The target was a polymerase nucleotidyl transferase domain-containing protein from Cyanophyceae.

Target sequence: MNPKIQQIIQKLKTEFEQLYQNRLVTLILFGSQARGDADIGSDIDVLVVLKGTVQVGQEIKRTGQLIADLSLQNNEVINCIFMEENRFLHRQGPLLRNIRKEGILL

Starting minibinder sequence: ESREAYFARKGKEIVRRSIENYPGDEEAIIAQAELNLDIYFKRQIRAGFAKAALRAKAAVLKFLEEELERLRQ

Structure prediction before any mutation:
């Protein structure tokens, strides 16, 4: 994985750990960065798994400034997907199949 | 393919992925798409392509509205 991408991910991890504390279950890198087939301009795709009920739109709004600042400061696109722990553990579907296959625990 | 057309195509991909990631959750779709589009087009403006980026962004925001209306039907 590109050292620049590693630094961005470490900063994102630190910020989300501070924001969510014990509510944060896991962060998973997925998509082209995780598969190793990223090209110039590929997104940094991260799954954010949280305890309890998750109102996804509200979590996107809560974290939007952080994500935008980090993305623009590094000239990358960080795409975070928020999900309840229960859904992550028990639900099926193309997204979760891909993440379970290719995802990298951060 | 023009710069504007390329940017619009990429922006529409962002919209489609937001819909795919949060099926049935309009608030999440809007929040995700608007955030990712804001980041993407600001990057293109900073790269020196402001005119093409702003024209493409307008087209993509209209596309987002059309897709949301289609999903409500």
């Amino acid at each position: 994985m590109n050292p620049k991408i590693q630094q961005i991910i470490q900063k994102l991890k630190t910020e989300f750990e501070q924001l969510y504390q014990n509510r944060l279950v896991t962060l998973i890198l997925f998509g082209s960065q995780a598969r190793g087939d990223a090209d110039i301009g590929s997104d940094i795709d991260v799954l954010v798994v949280l305890k309890g009920t998750v109102q996804v739109g509200q979590e996107i709004k809560r974290t939007g400034q952080l994500i935008a600042d980090l993305s623009l400061q590094n000239n990358e696109v960080i795409n975070c997907i928020f999900m309840e722990e229960n859904r992550f553990l028990h639900r099926q579907g193309p997204l979760l199949r891909n993440i379970r296959k290719e995802g990298i625990l951060l | 393919e023009s710069r504007e057309a390329y940017f619009a195509r990429k922006g529409k991909e962002i919209v489609r992925r937001s819909i795919e990631n949060y099926p049935g959750d309009e608030e999440a779709i809007i929040a995700q798409a608007e955030l990712n589009l804001d980041i993407y087009f600001k990057r293109q403006i900073r790269a020196g392509f402001a005119k093409a980026a702003l024209r493409a962004k307008a087209a993509v925001l209209k596309f987002l509205e059309e897709e949301l209306e289609r999903l409500r039907q």

None of these binders was made or assayed; all structures and binding effects are predictions.

The first variant, Glu27Asp + Ile39Tyr, was predicted to destabilize the complex severely relative to the starting baseline. On the binder's second helix, Glu27 had formed a salt bridge with target Lys61, while Ile39 had rested against target Ile67, Ala68, Ser71 and Val77. The variant could not be placed reliably on the target, and neither change could be blamed individually.

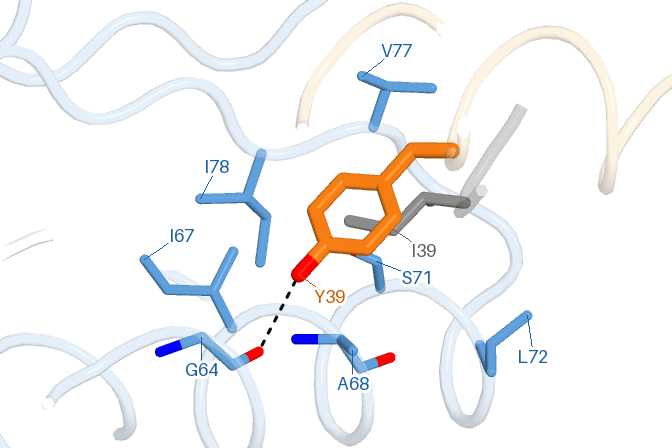
Ile39Tyr is shown with the old side chain gray, the new one orange and target residues, including Ile67, Ala68, Ser71 and Val77, blue. Dashes in these pictures mark polar contacts in a single prediction; a bond that most other predictions lack is treated as absent in the text.

Ile39Phe alone also brought a large predicted destabilization. Again no dependable binding arrangement emerged, suggesting that the largely nonpolar target patch around Ile67 and Val77 suited a branched aliphatic side chain but lacked room for a ring.

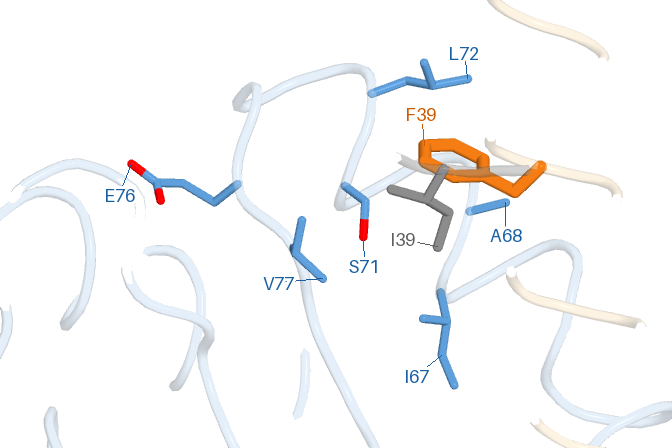
Ile39Phe is shown beside target Ile67, Ala68, Ser71 and Val77.

Arg17Val, on the binder's first helix, left predicted stability about the same and was not kept. Arginine's salt bridge to target Asp43 disappeared and valine found no lasting partner, so that charge pair appeared dispensable here.

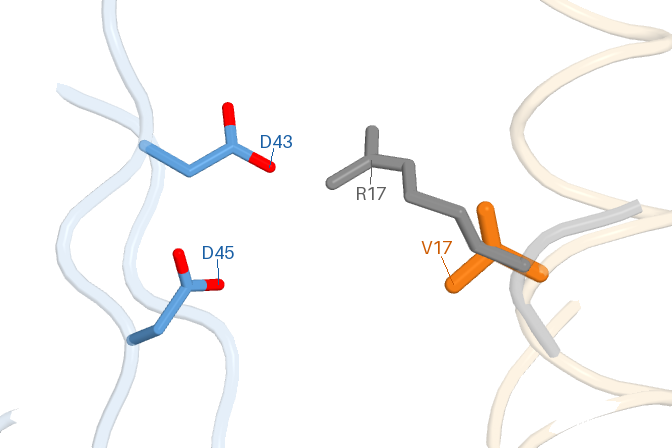
Arg17Val is shown near target Asp43 and Asp45.

Asn36Glu was predicted to destabilize the complex greatly. Asparagine had hydrogen-bonded from the second helix to Asn79, on a target strand, whereas glutamate only grazed that residue. A carboxylate cannot donate a hydrogen bond as an amide can, and its unpaired charge may have added a cost.

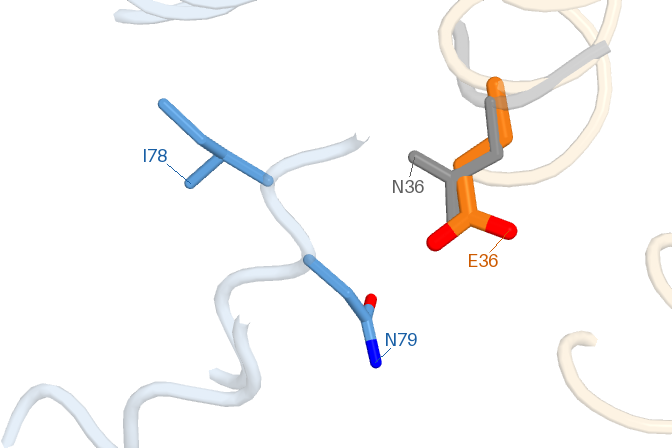
Asn36Glu is shown with target Ile78 and Asn79.

With Gln32Asn, one helical turn earlier, the modelled complex became far less stable. Glutamine had lain against target Ile60 and hydrogen-bonded to target Asn79. Asparagine, one methylene shorter, scarcely reached either, and binder Asn36 lost its own bond to that asparagine. The amide apparently needed glutamine's reach.

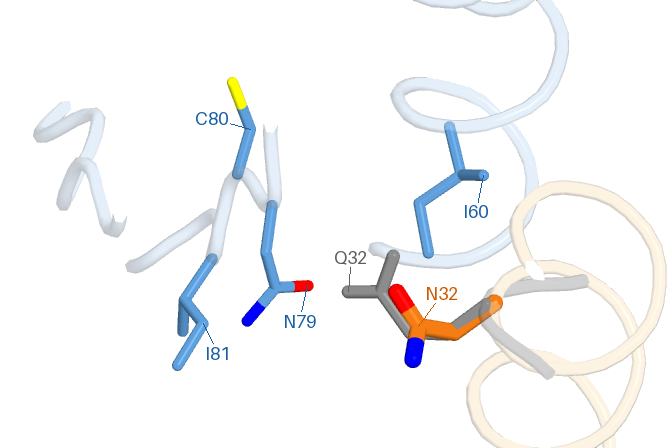
Gln32Asn is shown with target Ile60, Asn79, Cys80 and Ile81.

Leu35Tyr was predicted to be strongly destabilizing. Leucine, midway along the second helix, had covered Gly64 and Ile67 on a target helix. Tyrosine kept those contacts, reached target Ile60 and hydrogen-bonded to the backbone of target Gly64 and Ala68. However, binder Ala31, Ile39 and Lys42 lost contact with target Ile60, Ser71 and Leu72, respectively, as though the ring had wedged the helices apart.

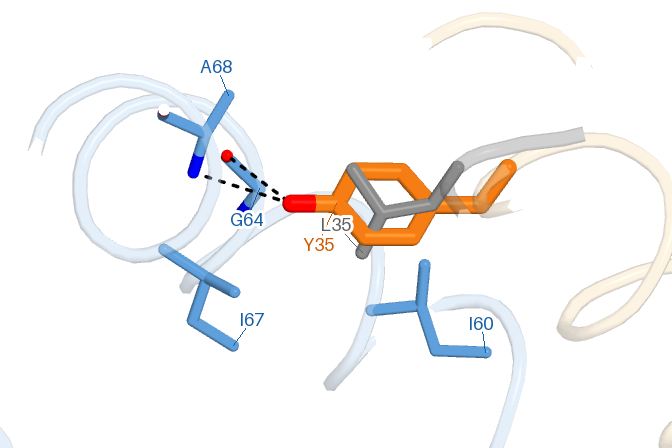
Leu35Tyr is shown against target Ile60, Gly64, Ile67 and Ala68.

Asn21Lys made no appreciable difference to predicted stability, and the baseline stood. This first-helix position traded contact with target Ile81 for a hydrogen bond to target Asn79. The second helix gained packing against target Gly57 and Ala68, but binder Arg17 lost its salt bridge, and binder Tyr22 lost its hold on target Ile81 and the Phe82 backbone. Gains and losses may have cancelled.

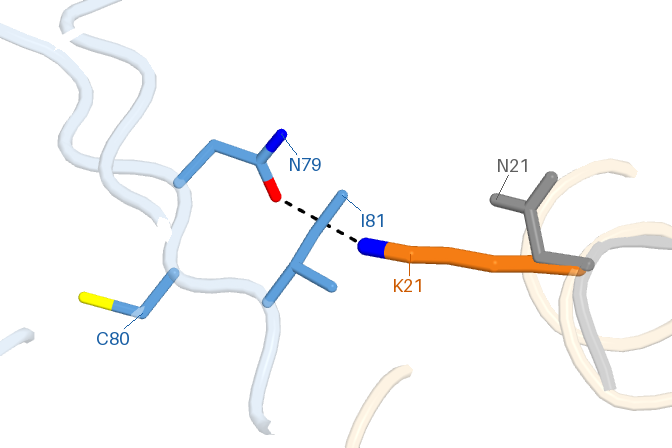
Asn21Lys is shown near target Asn79, Cys80 and Ile81, with the old binder overlaid on the new pose.

Leu35His sharply destabilized the predicted complex. Histidine still met target Gly64 but touched target Ile60 in place of Ile67. A flat, polar ring was probably a poor substitute for leucine on this hydrophobic surface.

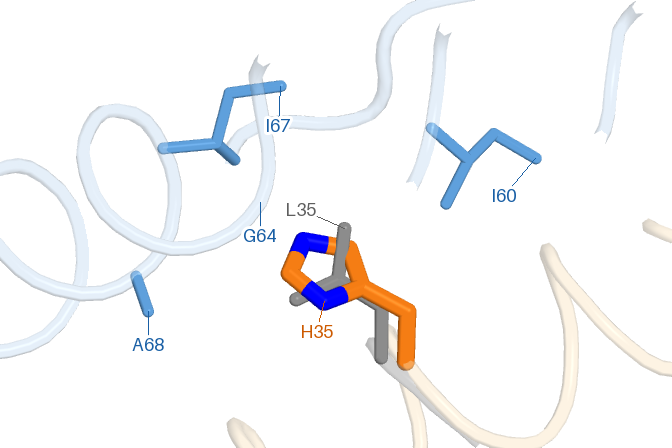
Leu35His is shown against target Ile60, Gly64, Ile67 and Ala68.

Asn21Arg was predicted to stabilize the complex and became the baseline. Arginine lay against target Ile81, as asparagine had, and binder Ala31 gained contact with target Gly57. Binder Arg17 and Tyr22 suffered the same losses as with lysine. Unlike lysine, arginine preserved this position's packing, which may have helped, though the contacts did not fully explain the gain.

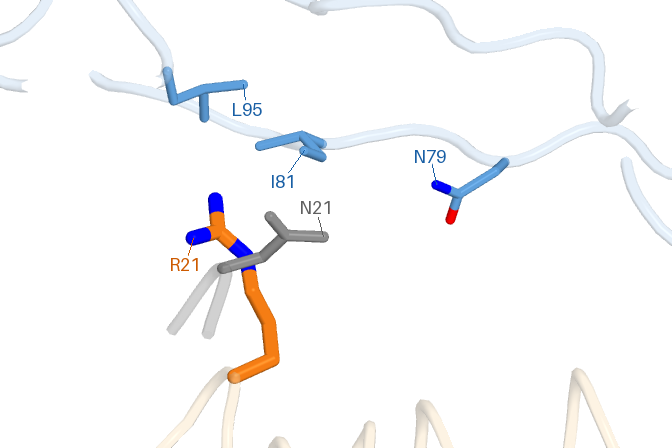
Asn21Arg is shown with target Asn79, Ile81 and Leu95.

On that baseline, Glu27Thr + Ala31Ile caused a large predicted destabilization. Binder Glu27 had touched target Gly57 and paired with target Lys61, and binder Ala31 had fitted against both and target Ile60. No reliable placement remained. The lost charge, the added branched bulk or both could have been responsible.

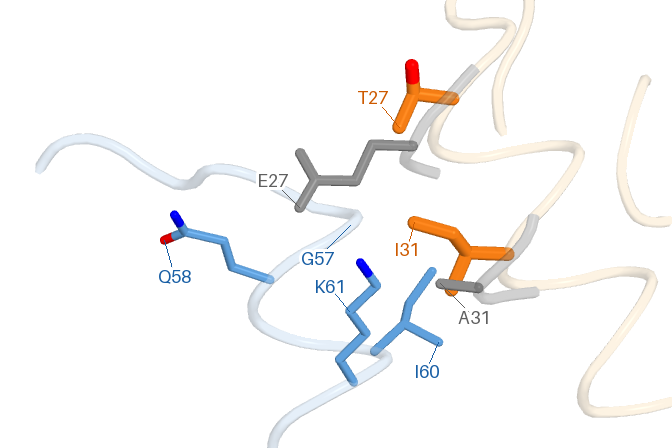
Glu27Thr + Ala31Ile is shown beside target Gly57, Ile60 and Lys61.

Leu35Tyr, now in the Arg21 background, was again predicted to destabilize the complex severely. Leucine's contacts with target Gly64 and Ile67 gave way to an uncertain binding arrangement, reinforcing the inference that a ring fitted poorly there.

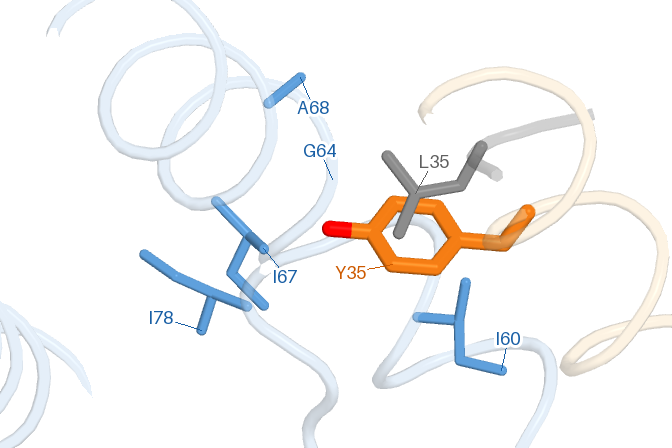
Leu35Tyr is shown with target Ile60, Gly64, Ile67, Ala68 and Ile78.

Arg21Met lowered the predicted stability of the complex. Methionine leaned on target Ile81 just as arginine had, so the contacts offered no explanation. Length alone seemed insufficient and, judging by lysine, so did positive charge.

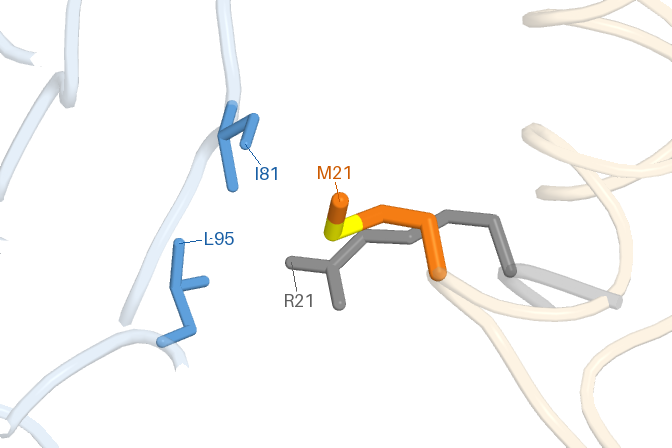
Arg21Met is shown near target Ile81 and Leu95.

Ala31Leu was predicted to destabilize the complex greatly. Leucine retained alanine's contacts with target Gly57, Ile60 and Lys61, but binder Leu35 lost target Ile67. Binder Arg17 gained salt bridges to target Asp43 and Asp45, and binder Arg43 gained packing against target Asn75. This mixture did not readily account for so large a loss.

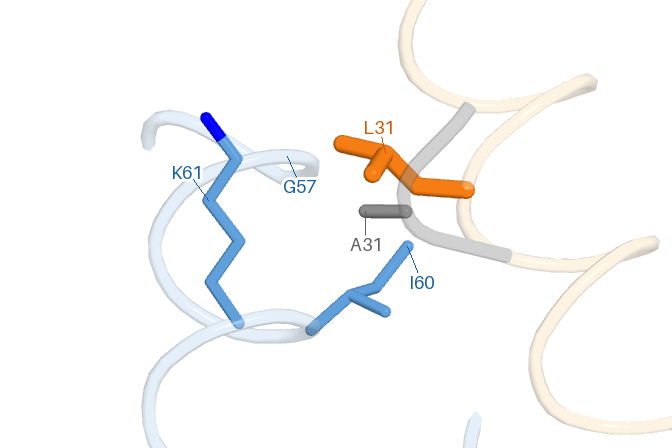
Ala31Leu is shown against target Gly57, Ile60 and Lys61.

Arg3Leu, near the start of the first helix, destabilized the modelled complex. Neither side chain made sustained contact with the target, leaving the result unexplained by the interface. An effect on the binder's own fold or charge was possible.

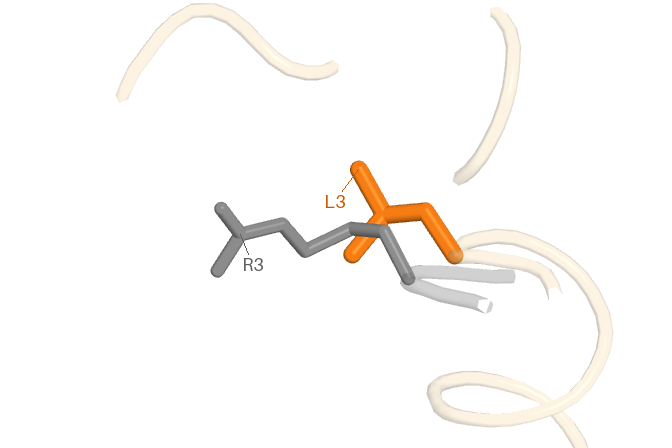
Arg3Leu is shown with no target residue near enough to draw.

For Ile39Val, the prediction was a less stable complex. Valine touched target Ala68 and Ser71, as isoleucine did in this baseline, but with one carbon fewer it probably filled the space less well. Together with the phenylalanine result, this suggested a narrow size preference.

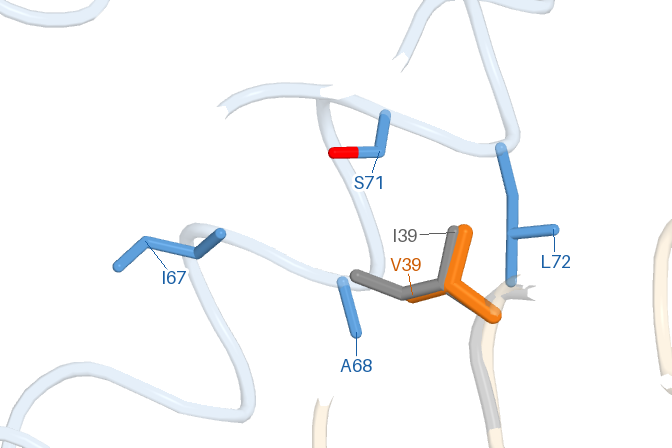
Ile39Val is shown beside target Ile67, Ala68, Ser71 and Leu72.

Glu27Lys + Ile39Glu was predicted to destabilize the complex heavily, and the binder had no well-defined placement. One change put a positive charge where glutamate had paired with target Lys61; the other put a carboxylate where isoleucine had met target Ala68 and Ser71. Charge repulsion and charge burial were both plausible causes.

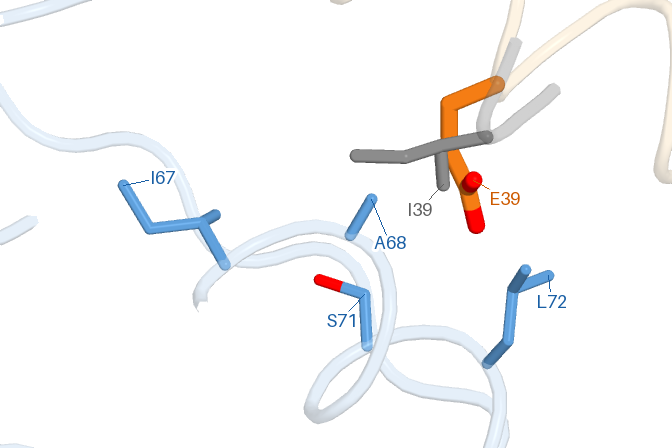
Ile39Glu is shown beside target Ile67, Ala68, Ser71 and Leu72.

Leu35Asn produced a steep fall in predicted stability. With leucine's cover over target Gly64 and Ile67 removed, no trustworthy arrangement emerged. A small polar side chain seemed no better suited there than the rings.

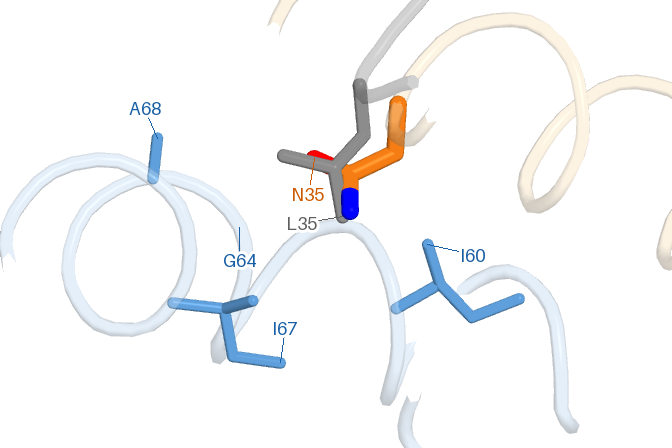
Leu35Asn is shown against target Ile60, Gly64, Ile67 and Ala68.

Asn36Gln was predicted to stabilize the complex and was carried forward with Arg21. In the preceding baseline, Asn36 had no persistent target contact, whereas glutamine hydrogen-bonded to the backbone of target Ile78. Binder Gln32 also recovered its bond to target Asn79 while leaving target Ile60. The longer amide probably reached the strand more easily, and the earlier result with similarly sized glutamate suggested that a neutral hydrogen-bond donor mattered.

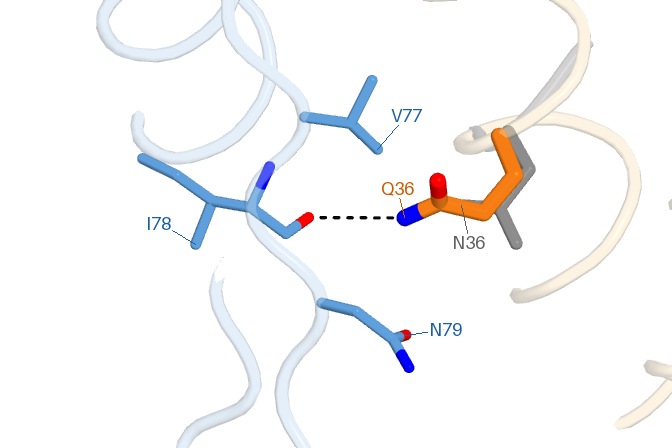
Asn36Gln is shown with target Val77, Ile78 and Asn79.

Ile14Lys + Ala31Leu stabilized the predicted complex, and both changes joined the baseline. On the first helix, Ile14 had lacked a regular target partner, while lysine formed a salt bridge with target Asp43. Binder Arg17 paired with that aspartate too, and binder Arg21 gained packing against target Phe30 and a salt bridge to target Asp45. Leucine kept alanine's contacts, although binder Glu27 lost target Gly57 and binder Leu35 lost target Ile67 and Ala68. The new charge pairs may have helped, but Lys14 was never tried alone, and Ala31Leu had been tried alone only before Gln36 was present, so neither change could take the credit.

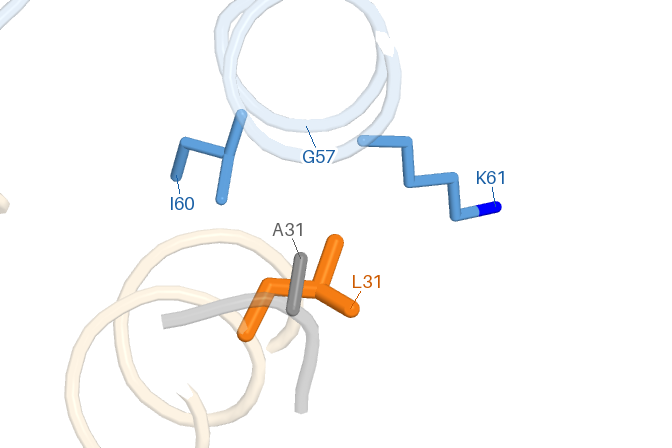
Ala31Leu is shown beside target Gly57, Ile60 and Lys61.

The best design overall carried Ile14Lys + Asn21Arg + Ala31Leu + Asn36Gln. It was predicted to form a far more stable complex than the starting binder, with a confidently modelled interface.

Final sequence: ESREAYFARKGKEKVRRSIERYPGDEEAIILQAELQLDIYFKRQIRAGFAKAALRAKAAVLKFLEEELERLRQ

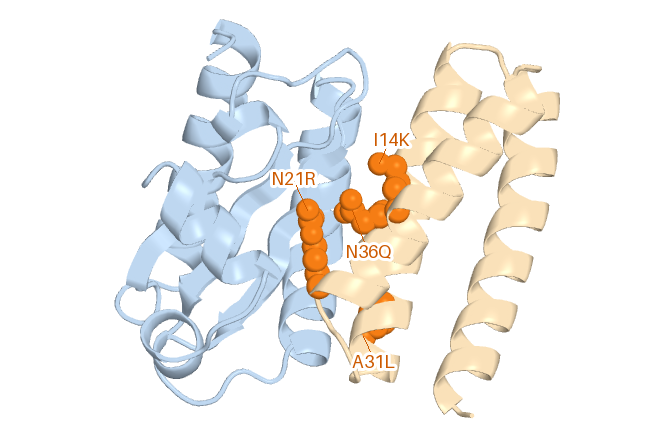
The whole final complex is shown with the target pale blue, the binder pale orange and side chains that differ from the start as orange spheres.

Against this target, the predictions favored a second helix presenting medium-sized aliphatic side chains: Leu35 over target Gly64, and Ile39 among target Ile67, Ala68, Ser71 and Val77. Beside them, they favored long neutral amides, Gln32 and Gln36, hydrogen-bonding to the target strand from Ile78 to Cys80. On the first helix, arginine fared best at position 21, where it finally combined packing against target Phe30 and Ile81 with a salt bridge to target Asp45. Binder Lys14 and Arg17 supplied positive charge opposite target Asp43, though Arg17 had been dispensable at the start.

The best design also retained binder Tyr22 against target Val56, Ile60 and Ile81, binder Glu27 opposite target Lys61, and binder Lys42 and Arg43 against target Leu72 and Asn75 to Val77, although none was changed in isolation. The predictions argued against rings or polar side chains at binder position 35, aromatic or smaller ones at 39, a shorter amide at 32, an acid at 36 and leucine at 3. Extra bulk at position 31 depended on context, and was accepted only as leucine alongside Lys14 and Gln36.